# An antibody Fv against the Elongin-A TFIIS N-terminal domain

The target is the TFIIS N-terminal domain of human Elongin-A: ESALQVVEKLQARLAANPDPKKLLKYLKKLSTLPITVDILAETGVGKTVNSLRKHEHVGSFARDLVAQWKKLVPVE

The starting design is an antibody Fv: VH: EVQLVESGAEVKKPGSSVKVSCKASGYTFTRGRMHWVRQAPGQGLEWMGGIGLRSGIAYYAQKFQGRVTITADESTSTAYMELSSLRSEDTAVYYCARRLNIFQGASFVWGQGTTVTVSS VL: QSALTQPASVSGSLGQSVTISCTGTSSDVDRGDDVSWYQQHPGKAPNLMIYENKRSSGVSNRFSGSKSGNTASLTISGLQAEDEADYYCSSQVYNLYVVFGGGTKLTVL

Structure prediction before any mutation:
Amino acid sequence: ESALQVVEKLQARLAANPDPKKLLKYLKKLSTLPITVDILAETGVGKTVNSLRKHEHVGSFARDLVAQWKKLVPVE
Amino acid sequence: EVQLVESGAEVKKPGSSVKVSCKASGYTFTRGRMHWVRQAPGQGLEWMGGIGLRSGIAYYAQKFQGRVTITADESTSTAYMELSSLRSEDTAVYYCARRLNIFQGASFVWGQGTTVTVSS
Amino acid sequence: QSALTQPASVSGSLGQSVTISCTGTSSDVDRGDDVSWYQQHPGKAPNLMIYENKRSSGVSNRFSGSKSGNTASLTISGLQAEDEADYYCSSQVYNLYVVFGGGTKLTVL
Repeated sequence: ESALQVVEKLQARLAANPDPKKLLKYLKKLSTLPITVDILAETGVGKTVNSLRKHEHVGSFARDLVAQWKKLVPVE
Repeated sequence: EVQLVESGAEVKKPGSSVKVSCKASGYTFTRGRMHWVRQAPGQGLEWMGGIGLRSGIAYYAQKFQGRVTITADESTSTAYMELSSLRSEDTAVYYCARRLNIFQGASFVWGQGTTVTVSS
Repeated sequence: QSALTQPASVSGSLGQSVTISCTGTSSDVDRGDDVSWYQQHPGKAPNLMIYENKRSSGVSNRFSGSKSGNTASLTISGLQAEDEADYYCSSQVYNLYVVFGGGTKLTVL
């Protein structure tokens, strides 16, 4: 199973808006994957995680993860 | 340039299935997502679902869960949408649409549309 | 879940400006980043005009997008006869699921 497939599956699970324990579990799994500019561009998963930035329980983790991924994305 | 060419018009009976194809030409079929959108006569646009072309991961609008199957064949650069258990209200134009890369000022390419008519 | 509300119709005279609104019902318009606008002439496929307030390639600078709160807006200045068409807004929920507004018919007087 490719990293791209794993990211897209996690993206769909996050989009289903599960309970906070599962949200955090999926975000942590994402954080361990070899995320590249290509994967971010292909999936848009950065925007998916950013939609959780104000979440009561996982918002801080989501914001940190987005911040790390922003360092990979070229400014256009 | 990239063009999306859809299969020809179909006339179907209620209860049957239709499978619409969408072939990408002049470009490799390896990136982004293919979306399927339909439009009933005189009505607005209705998103049905999509597929990641590299990953093969499909996702569907809730309204169509269980009736629609979206697939892609990289070797022929073709995506497919199959809608089963057709009813007269499925009469519509079916579009495929594609975006390549979110970092390039997103430019969606649309197919020309496939008219599917469901009648007895 | 998101739903997008557009006026059914708007009109304007040649050379003037019009604005078409697109309002989310119970949540942010996907937190502001994913609103797209499509133009559709009769019998034709939709054509992307605006994505995230940026014009699509080849689109006249007479078209501009903006957003305030839960409302996205498409502004067309210097109206021309060819601008008469249906206009749809669209957003992506969690950058995965696509929602379209009901569409707005623009009449050029």

Every structure and outcome here comes from computation, and no affinity has been measured. Residues are numbered sequentially along each chain, without an antibody numbering scheme.

The Fv sits across a largely helical surface. VH R31 and R54 form salt bridges with target D38 and E42, and the VH G32 backbone hydrogen-bonds to target E42. VH R33, S55 and I57 gather around target E8, while VH F103 rests on target L40, A41 and V73. VL residues 94 to 97 reach from target Q11 and A15 across to G44 and T48, and VL D34 and E52 pair with target K47.

Each mutant is built on and compared with the reference, meaning the best design so far.

## CDR-L1, CDR-L3 and the edge of CDR-H1

In this model, VL G32Y/N95T appears to leave the Fv no better or worse at binding. VL N95 hydrogen-bonds to the backbone of target T43 and G44. Threonine keeps the G44 bond and trades the other for bonds to target Q11 and T48, plausibly an even exchange. VL position 32 makes no consistent contact as either residue. The starting design remains the reference.

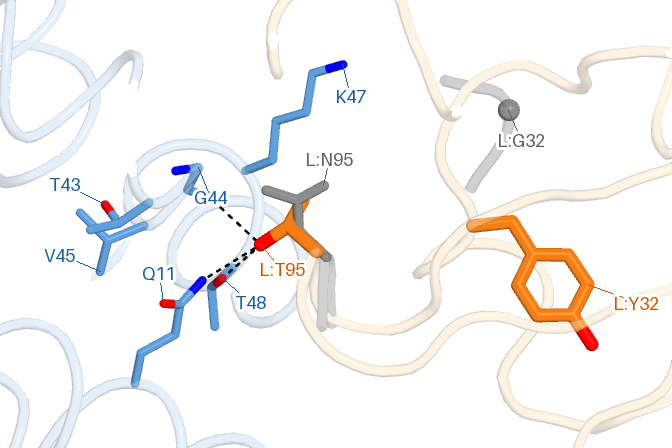
VL G32Y/N95T near target Q11, T43, G44, K47 and T48, with old side chains gray, new ones orange and target residues blue. These views use one predicted model apiece and draw its polar contacts as dashes; the text goes by what most predictions agree on, which may be fewer bonds.

For binding to the target, VL D33S is predicted to be neutral. Neither aspartate nor serine engages the target consistently, so this charge seems dispensable. The replacement is not kept.

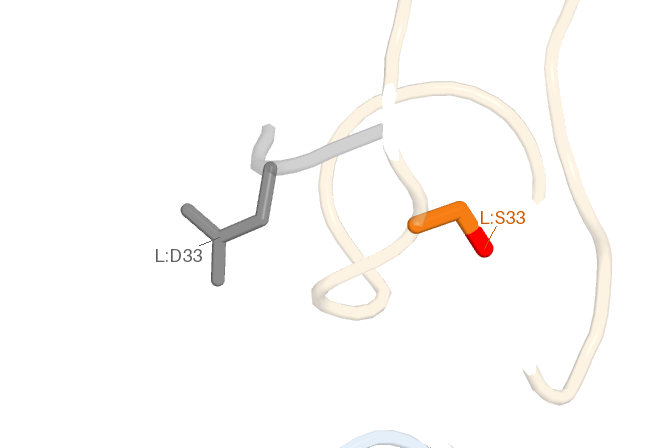
VL D33S, with the old binder laid onto the new pose and no target residue close enough to draw.

According to the structural model, VH T30K with VL R31Q leaves binding unaffected. The VH lysine, like the threonine, only grazes target E42 and forms no salt bridge. VL R31 lies against target S51, whereas glutamine merely brushes target S51, R53 and K54. Both positions look peripheral, and the reference stands.

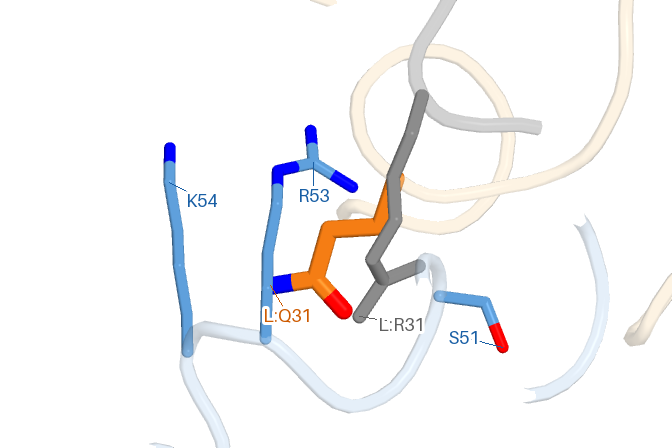
VL R31Q beside target S51, R53 and K54.

With VL N95G, predicted binding improves. The asparagine's hydrogen bonds to target T43 and G44 go, along with its packing against G44 and K47, and the glycine backbone bonds to target Q11. Since threonine offers polar contacts here without benefit, the loop may gain more from room or backbone freedom than from a side chain. This mutant becomes the reference.

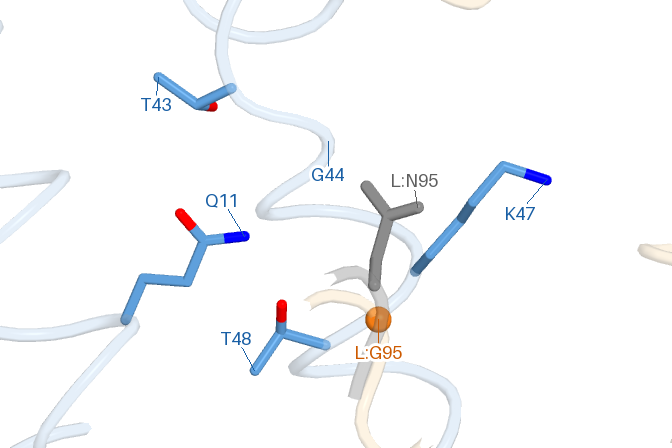
VL N95G among target Q11, T43, G44, K47 and T48.

## CDR-H3 and the VL flank

VH I102Y is predicted to bind on a par with the reference. The isoleucine now shares a backbone hydrogen bond with target A41 and touches A41, G44 and K47. Tyrosine keeps these contacts and spreads over target E42 and T43. However, VL D34 loses its salt bridge to target K47 and VL G95 its bond to target Q11, which may cancel the added coverage. The reference is unchanged.

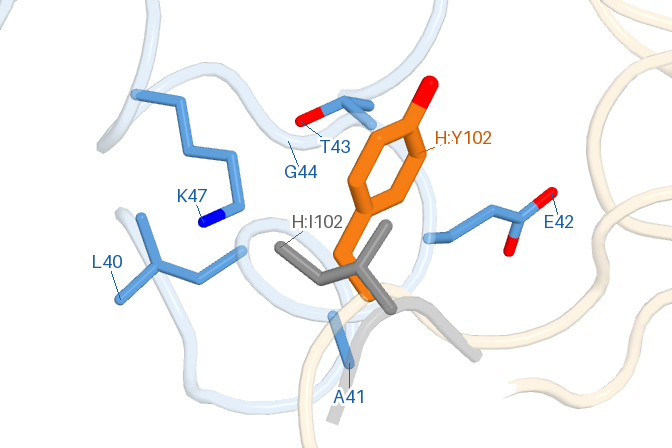
VH I102Y alongside target L40 to G44 and K47.

In this model, VL L96I appears to make the Fv a poorer binder. Leucine covers target Q11, A12 and A15, but isoleucine reaches only Q11, and VH I102 also loses its backbone bond to target A41. Alanines leave a shallow nonpolar surface on a helix, and a side chain that branches closer to its backbone probably fits this one less well. Leucine stays.

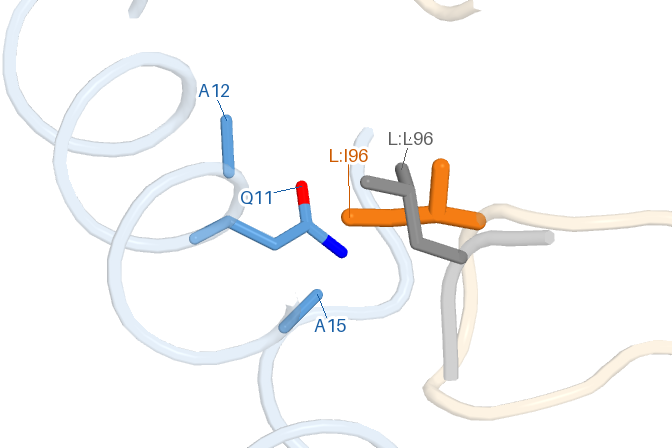
VL L96I facing target Q11, A12 and A15.

VL D30G is neutral for computed binding. It removes a salt bridge to target R53, and glycine makes no lasting contact in its place. Meanwhile, VH R31 and R54 gain salt bridges to target D38, so the lost pairing may be either minor or compensated. The reference keeps its aspartate.

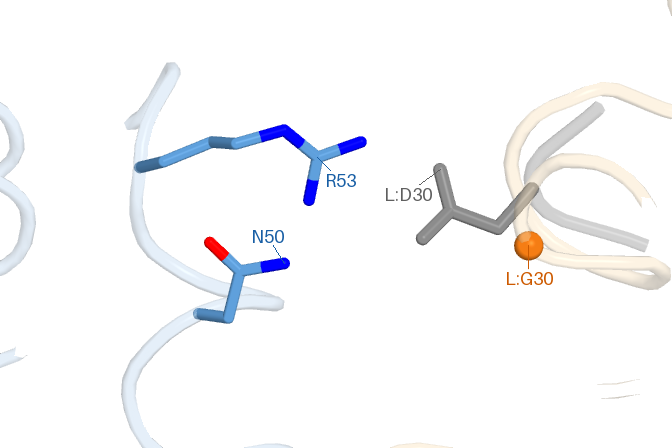
VL D30G near target N50 and R53.

## CDR-H1 and CDR-H2 at the acidic surface

According to the structural model, VH R54D decreases binding. Aspartate still touches target L4 and adds Q5, but the arginine's salt bridge to target E42 is gone. So are the bond from VH G32 to target E42 and the bridge from VH R33 to target E8. A negative charge facing this acidic surface probably unsettles the surrounding network, and the mutant is set aside.

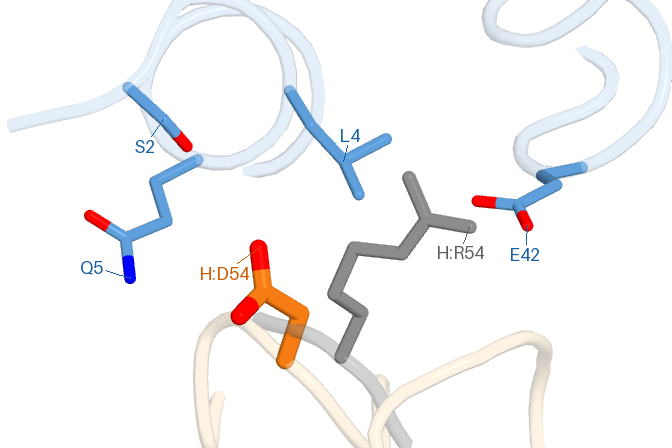
VH R54D with target S2, L4, Q5 and E42.

With VH G32E/S55T, predicted binding weakens sharply. In the reference, the VH G32 backbone bonds to target E42, while VH S55 touches target Q5 and hydrogen-bonds to E8. The mutant cannot be placed reliably on the target, so its contacts offer no explanation. Glutamate could crowd and repel target E42, but threonine's extra methyl may also matter. Neither replacement is kept.

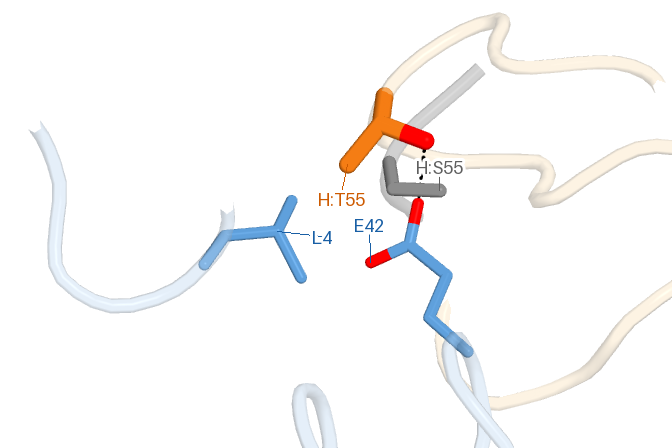
VH S55T with target L4 and E42, the old binder laid onto the new pose.

VH R31Y/G32Y is expected to be a far poorer binder than the reference. The salt bridge and backbone bond from these positions to target E42 vanish, and the Fv sits differently, with VH Y31 against target V37 and P74 and VH Y32 skimming target V73. This mutant and the previous one both put a side chain on VH G32, which suggests little room there, although neither isolates that change. The reference stands.

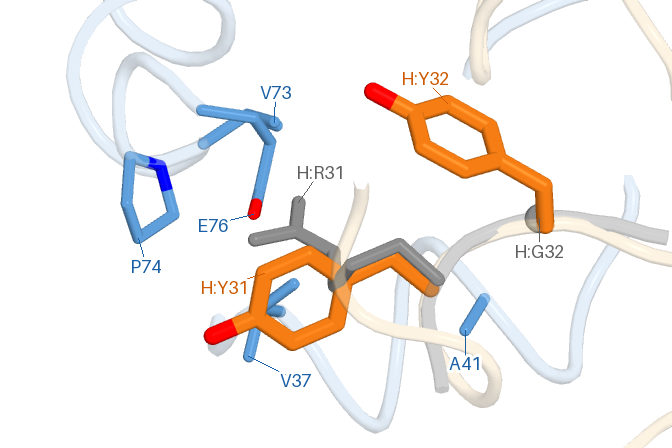
VH R31Y/G32Y near target V37, V73 and P74, the old binder laid onto the new pose.

In this model, VH R33K/I57V appears to leave the Fv better at binding. Lysine preserves the arginine's salt bridge to target E8, hydrogen bond to Q11 and contact with T43, but drops the bond to the T43 backbone. Valine stays against target E8 and K9 and no longer reaches Q5. Elsewhere, VL Y94 gains a hydrogen bond to target N17, while VH I102 loses its bond to target A41 and its contact with K47.

The smaller side chains may let the Fv settle more comfortably, but the contacts do not clearly explain the gain, and neither replacement can be credited alone. Both enter the reference.

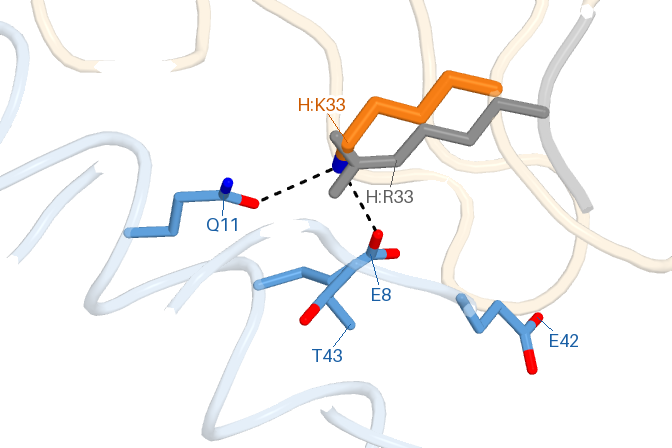
VH R33K among target E8, Q11, E42 and T43.

## The CDR3 aromatics and the VH residues facing target E8

For binding to the target, VH I102Y/F108Y is predicted to be slightly beneficial. In this reference, VH I102 touches only target A41. Tyrosine restores the backbone bond to that residue and extends across target E42, T43, G44 and K47. VH position 108 has no consistent contact before or after. VH I102Y was neutral earlier, so it may now have more of a gap to fill, or VH F108Y may help indirectly. The pair is carried forward.

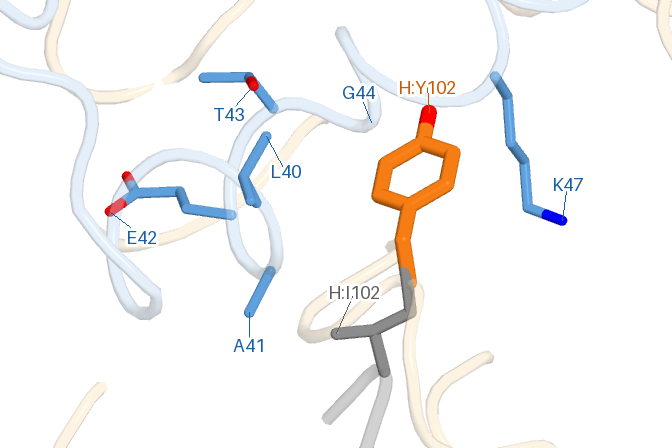
VH I102Y beside target L40 to G44 and K47.

According to the structural model, VH G52K/F103V greatly decreases binding. In the reference, VH G52 just grazes target E8, and VH F103 covers target L40, A41 and V73. No trustworthy placement emerges for the mutant. Valine may be too short for that nonpolar patch, lysine may not fit where glycine sits, or both. The mutant is dropped.

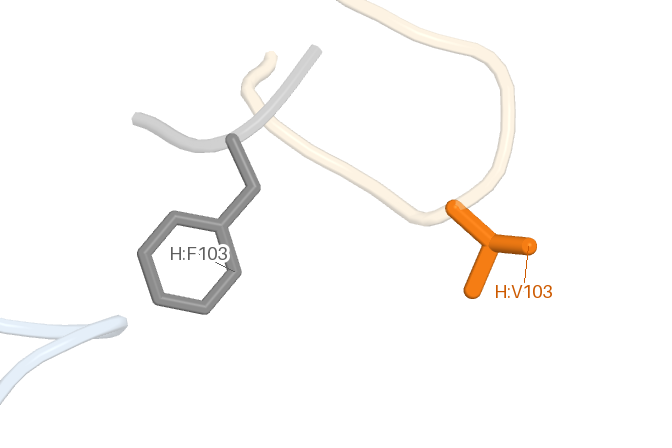
VH F103V, with the old binder laid onto the new pose and no target residue near enough to draw.

With VL Y94F, modelled binding holds steady. Removing the hydroxyl costs the hydrogen bond to target N17, but the ring stays against target A15 and N17 and adds packing with T48, S51 and L52. The backbone bond to target T48 persists. Broader packing plausibly offsets the polar loss, and the reference retains tyrosine.

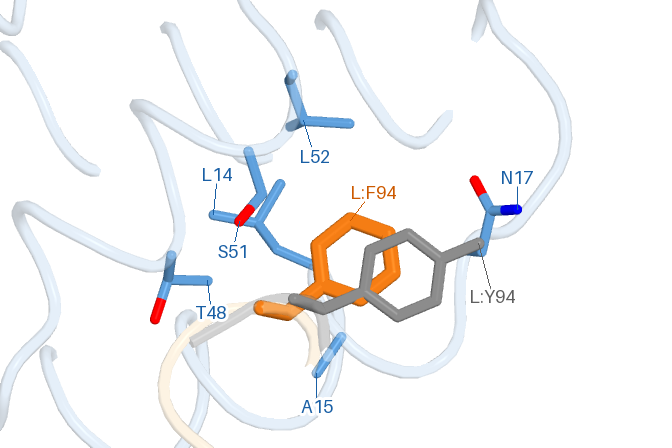
VL Y94F among target A15, N17, T48, S51 and L52.

VH K33N/G52N is predicted to be a poorer binder than the reference. Asparagine at VH position 33 loses the lysine's hold on target E8, Q11 and T43. VH N52 hydrogen-bonds to target E8, which glycine scarcely reaches, and VH R54 gains a salt bridge there. However, VH S55 loses its bond to target E8 and VH G32 its bond to target E42. The new contacts apparently cannot substitute for the old network, though either replacement could be responsible. Neither is kept.

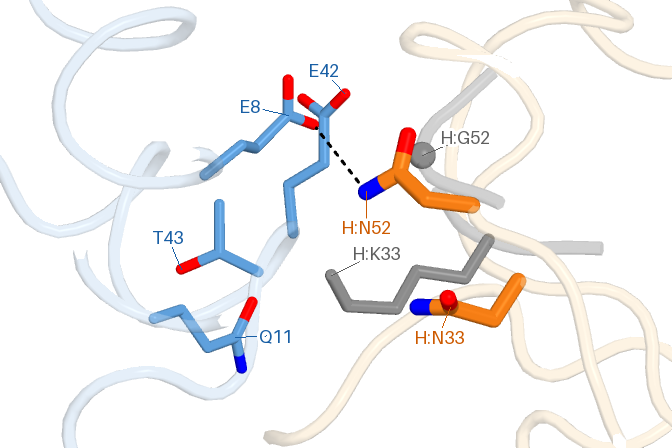
VH K33N/G52N with target E8, Q11, E42 and T43.

## The whole interface

The best design carries VH R33K/I57V/I102Y/F108Y and VL N95G, and is predicted to bind far better than the start, with a confidently modelled interface.

Its sequence is: VH: EVQLVESGAEVKKPGSSVKVSCKASGYTFTRGKMHWVRQAPGQGLEWMGGIGLRSGVAYYAQKFQGRVTITADESTSTAYMELSSLRSEDTAVYYCARRLNYFQGASYVWGQGTTVTVSS VL: QSALTQPASVSGSLGQSVTISCTGTSSDVDRGDDVSWYQQHPGKAPNLMIYENKRSSGVSNRFSGSKSGNTASLTISGLQAEDEADYYCSSQVYGLYVVFGGGTKLTVL

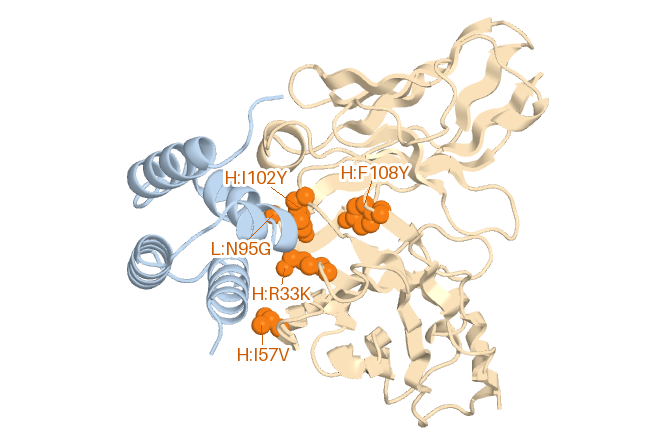
The whole final complex, with the target pale blue, the binder pale orange and side chains that differ from the start as orange spheres.

The predictions favor long, positively charged side chains facing the target's acidic residues: VH K33 at target E8, and VH R31 and R54 at target E42. Compact residues accompany them, with VH G32 offering its backbone to target E42 and VH S55 its hydroxyl to target E8, next to VH V57.

In CDR-H3, the favored design places VH F103 on the nonpolar patch of target L40, A41 and V73, and VH Y102 along target A41 to K47. Any benefit from that tyrosine is small and depends on its context. In CDR-L3, the predictions favor glycine at VL 95 and leucine at VL 96 over target A12 and A15, and accept either tyrosine or phenylalanine at VL 94. VL E52 supplies a counter-charge to target K47, while VL positions 30 to 33 tolerate the replacements tried.

The predictions argue against an acidic residue at VH 54 and isoleucine at VL 96. They also caution against enlarging VH G32 or G52, removing the charge at VH 31 or 33, and shrinking VH F103, although each of these cautions rests on paired replacements.